# Reshaping a nanobody against a GAF domain

The surface this nanobody covers is mostly helical, with a strand and a little loop at its margin. Negatively charged glutamates sit among aromatic and other greasy side chains, offering both polar partners and places to nestle. The target is a GAF domain-containing protein from the FCB group of bacteria, and the binder is a 122-residue nanobody (VHH).

Target sequence: MAEKPMYREMMTDLERTVSEGGTAEEVLKAVCDYLCREHPECDWAGYYLVDPSAEGELFLGPYAGAPTEHDRIRFGEGVCGQAASGLKTFLVDDVAEEDNYLSCSPEVRSEIVVPVFHEGVLAGEIDLDSHHISGFGPEDGEFLEWLAGLTAEFADRARKGEGGS

Starting nanobody: QVQLQESGGGLVQAGGSLRLSCAASGRTSENLSMGWFRQAPGKEREFVAAVGSFLGITYNADSVKGRFTISRDNAKNTVSLQMNSLKPEDTAVYYCAAGNRFARSIELYDYWGQGTQVTVSS

Structures and effects on binding are all computed estimates, and none has been tested experimentally. Numbering runs sequentially along each chain, rather than following an antibody scheme.

At the start, the binder's CDR2 loop makes backbone hydrogen bonds to target E142 from positions 53 through 57, while F54, L55, I57 and Y59 lean against the helices. From CDR3, R101 forms a salt bridge with target E145, F102 touches E142, E145 and W146, and L108 meets F117. Each candidate modifies the running best, initially this design.

## Candidate 1

With G to Y at position 52 and L to R at position 55, the predicted interaction is greatly weakened. In CDR2, G52 only grazes target E142, while L55 nestles among Y7, E139, E142 and F143. The variant has no reliable placement on the target. Crowding at 52 or a charge beside the aromatic rings could be responsible.

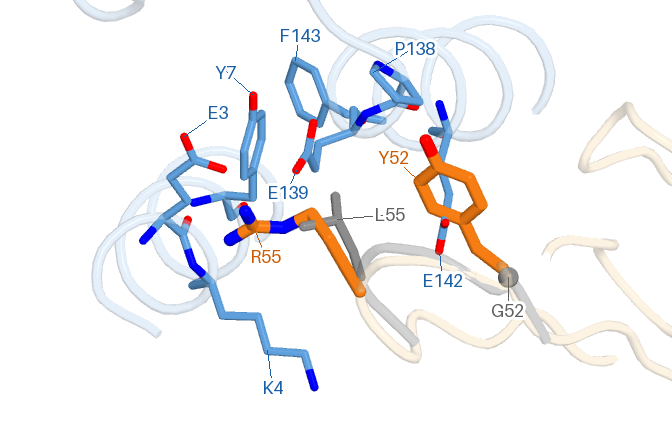
L55R and G52Y overlaid on the earlier pose near target Y7, E139, E142 and F143, with old side chains gray, new ones orange and target residues blue. These views use one predicted model apiece and draw its polar contacts as dashes; the discussion ignores those that don't recur across predictions.

## Candidate 2

Predicted binding with L to W at position 55 worsens sharply, and the model cannot settle on a complex. Tryptophan is hydrophobic too, so greasiness alone is not enough. The space by target Y7 and F143 probably suits leucine's size and shape better than a broad, rigid ring.

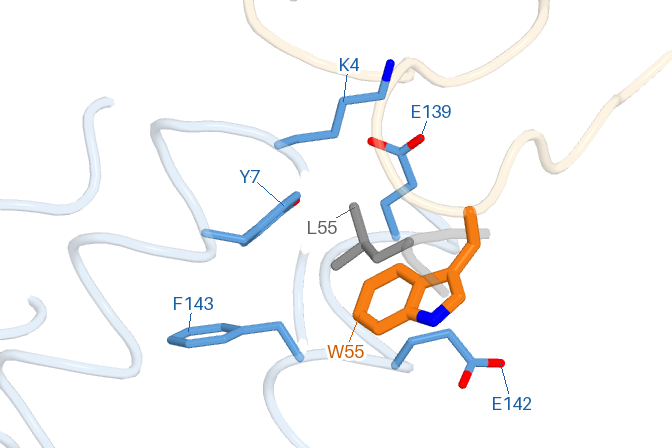
L55W near target Y7, E139, E142 and F143.

## Candidate 3

Versus the running best, I to L at position 57 with F to G at position 102 is predicted to bind far worse. Binder I57 rests against target M11, E142 and W146, and F102 also touches the latter two. No dependable pose emerges. Losing a whole ring looks more drastic than rearranging a branch, but the two effects cannot be separated.

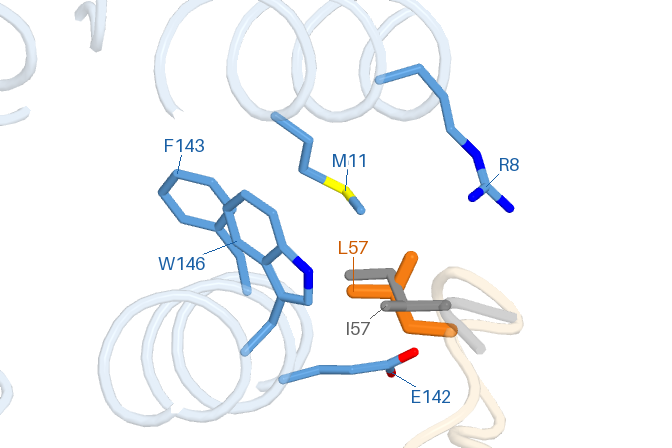
I57L near target M11, E142 and W146.

## Candidate 4

In the variant with I to G at position 57, the modeled interaction is much weaker, with no convincing docking. Glycine removes the side chain covering target M11 and W146. It may also loosen a stretch of backbone that hydrogen-bonds to E142.

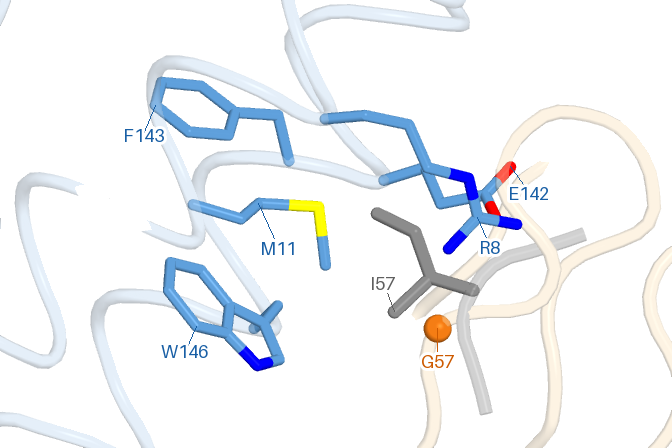
I57G near target M11, E142 and W146.

## Candidate 5

With S to A at position 53, F to W at position 54 and S to V at position 105, predicted binding improves. This becomes the running best.

A53 and W54 keep their backbone bonds to target E142, and W54 lies against P138 and E139 as phenylalanine did. In CDR3, S105 skimmed target F117, whereas V105 has no consistent contact. Packing also drops away between R101 and E145, F102 and W146, and L108 and F117. A larger ring over the proline may help, but the contacts do not explain the gain, and no replacement can take sole credit.

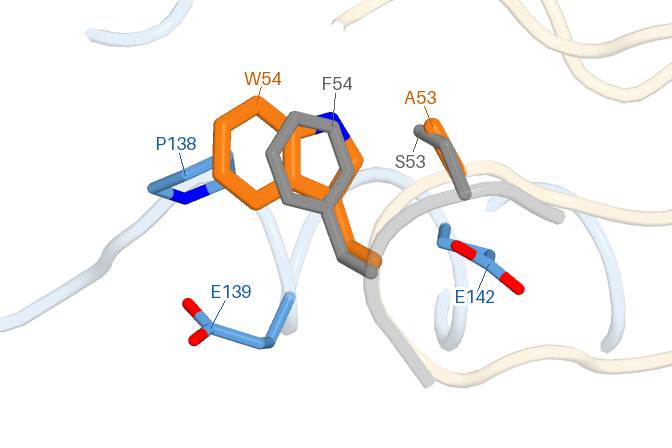
F54W and S53A near target P138, E139 and E142.

## Candidate 6

Against the running best, S to F at position 29, E to S at position 30 and W to F at position 54 are expected to bind far worse. The pose becomes uncertain. Neither CDR1 position had a lasting target contact, and phenylalanine at 54 docked well enough in the starting design. The smaller ring by target P138 is therefore an incomplete explanation, and CDR1 may matter indirectly.

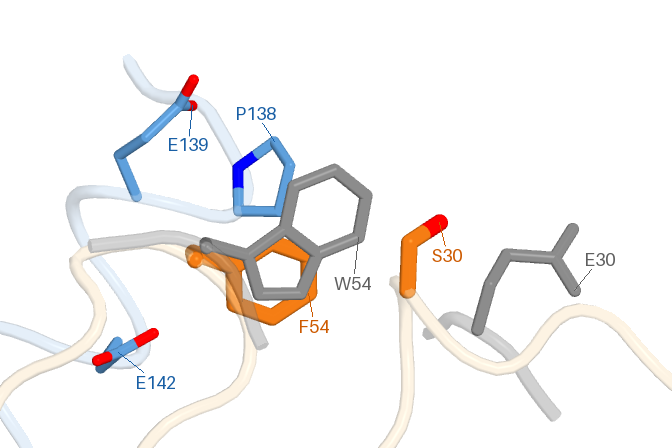
W54F and E30S overlaid on the earlier pose, with target P138, E139 and E142.

## Candidate 7

With G to L at position 52, A to V at position 53 and G to D at position 56, the computed interaction is weakened. L52 and W54 now press against target E142, and V53 keeps its backbone bond. D56 gains a salt bridge with target K4, but positions 56 and 57 both lose their backbone bonds to E142. The added side chains may distort the loop, costing more than the charge pair repays.

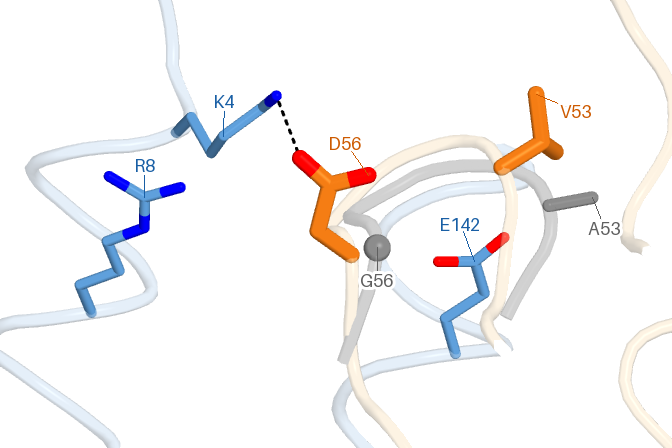
G56D and A53V near target K4, R8 and E142.

## Candidate 8

Predicted binding with W to T at position 54 and F to I at position 102 worsens. T54 still touches target P138 and E139, and even adds a hydrogen bond to E142. I102 only brushes E145, losing phenylalanine's backbone bond to it and its packing against E142. An extra polar contact apparently cannot offset giving up two aromatic rings.

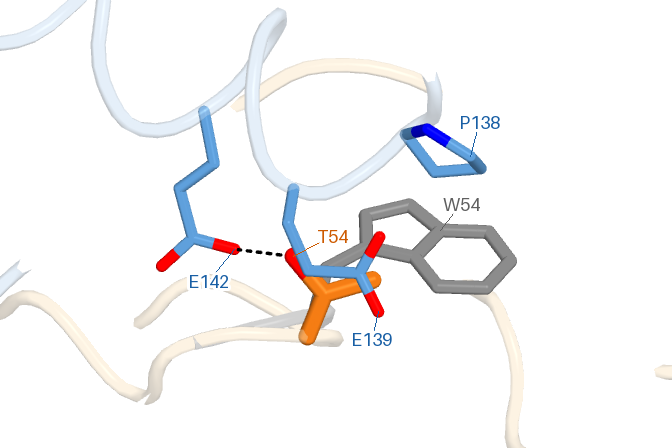
W54T near target P138, E139 and E142.

## Candidate 9

Versus the running best, W to R at position 54 with L to T at position 55 binds far worse in the model, which finds no trustworthy arrangement. Arginine might seem a natural partner for target E139. Together, though, these replacements strip hydrophobic cover from P138, Y7 and F143, a plausible cause of the decline.

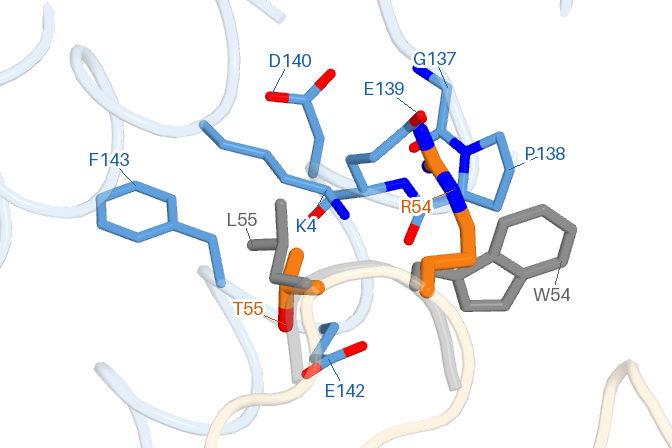
L55T and W54R overlaid on the earlier pose near target P138, E139, E142 and F143.

## Candidate 10

In the variant with L to K at position 55 and R to Y at position 101, the predicted interaction is greatly weakened. Its placement is unresolved. Tyrosine cannot make R101's salt bridge to target E145, and lysine brings charge to the patch by Y7 and F143. Earlier results make position 55 a suspect, though this pair does not isolate it.

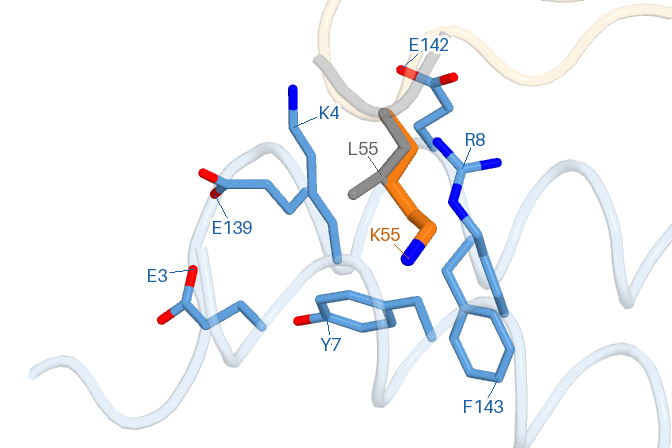
L55K overlaid on the earlier pose near target Y7, E139, E142 and F143.

## Candidate 11

With L to R at position 32, W to F at position 54 and E to S at position 107, expected binding worsens sharply. No firm pose is found. L32 in CDR1 and E107 in CDR3 had no regular target contacts, although they might support the loops. The ring against target P138 and E139 shrinks again, and again its share of the loss is unclear.

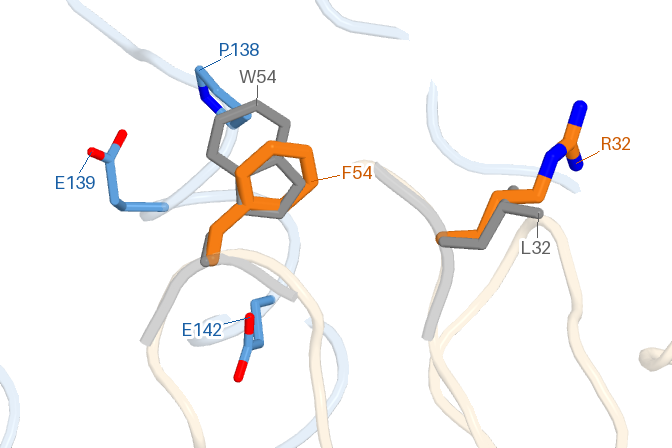
W54F and L32R overlaid on the earlier pose, with target P138, E139 and E142.

## Candidate 12

Compared with the running best, N to D at position 100 with R to D at position 104 is predicted to bind better. Both replacements are carried forward.

Neither aspartate keeps in touch with the target, and R104 had only skimmed G149. Their neighbors recover packing, however: R101 against target E145 and F102 against W146. Adding negative charge near an acidic surface is an unexpected route to improvement, and it may work by adjusting the shape of CDR3.

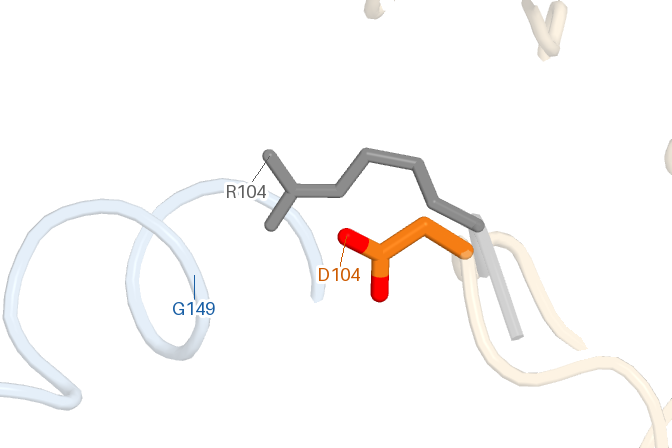
R104D near target G149.

## Candidate 13

With R to S at position 101, the modeled interaction is strengthened, making this the running best. Arginine lay against target E145 and formed a salt bridge with it, while serine makes only glancing contact with T89 and E145. That bridge is evidently dispensable in the model. Perhaps a small side chain lets CDR3 settle more comfortably.

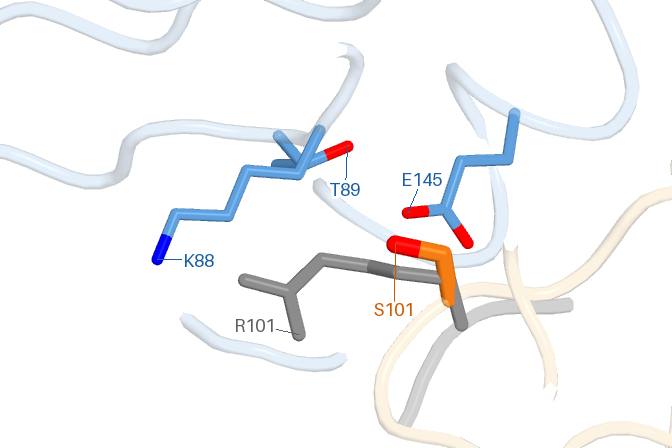
R101S near target K88, T89 and E145.

## Candidate 14

Predicted binding with N to T at position 31 holds about level. Neither small polar residue engages the target consistently from this CDR1 position, which fits the neutral result. The running best keeps N31.

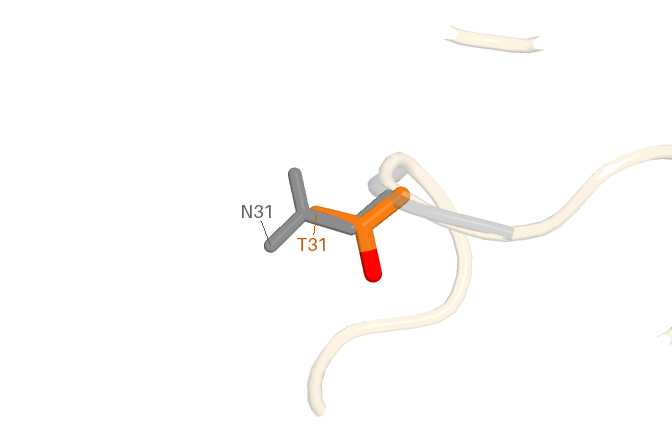
N31T, with no target residue close enough to be drawn.

## Candidate 15

Versus the running best, G to L at position 52, A to T at position 53 and G to D at position 56 are predicted to bind far worse. As in candidate 7, L52 and W54 press on target E142, position 53 keeps its backbone bond, and D56 pairs with K4 while 56 and 57 lose their bonds to E142. This time I57 also stops packing against E142, and F102 loses its backbone bond to E145. The disturbance seems to reach both loops.

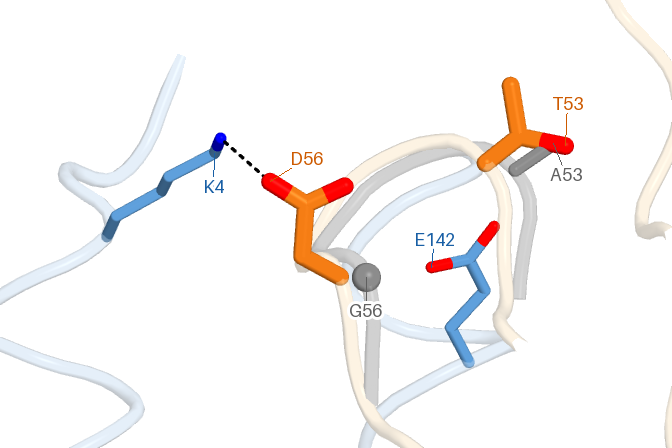
G56D and A53T near target K4 and E142.

## What this target wants

The overall best is candidate 13, predicted to bind far better than the start and with a confidently modeled interface. It carries S53A, F54W, N100D, R101S, R104D and S105V.

Final nanobody: QVQLQESGGGLVQAGGSLRLSCAASGRTSENLSMGWFRQAPGKEREFVAAVGAWLGITYNADSVKGRFTISRDNAKNTVSLQMNSLKPEDTAVYYCAAGDSFADVIELYDYWGQGTQVTVSS

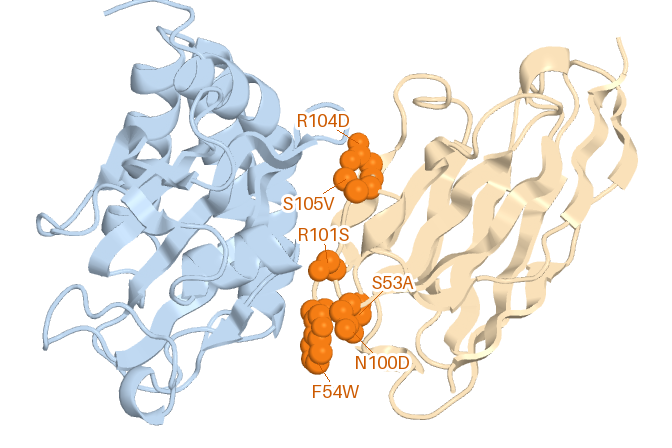
The final complex, with the target pale blue, the binder pale orange and side chains that differ from the start shown as orange spheres.

The predictions favor a CDR2 whose backbone, from 53 through 57, hydrogen-bonds to target E142. That goes with glycines at 52 and 56 and a small residue at 53. The best design sets tryptophan at 54 over target P138 and E139, leucine at 55 against Y7 and F143, and isoleucine at 57 against M11 and W146.

In CDR3, they favor keeping aromatic F102, which touches target E145 and W146 and makes a backbone bond to E145. Serine is preferred to arginine at 101, and aspartates at 100 and 104 help as a pair. V105 and L108 provide hydrophobic contact with target F117 in the final model.

The models argue against enlarging L55, removing the side chain of I57, or crowding the CDR2 glycines. Despite the target's glutamates, they favor fitted hydrophobic side chains and intact backbone bonds over chasing salt bridges.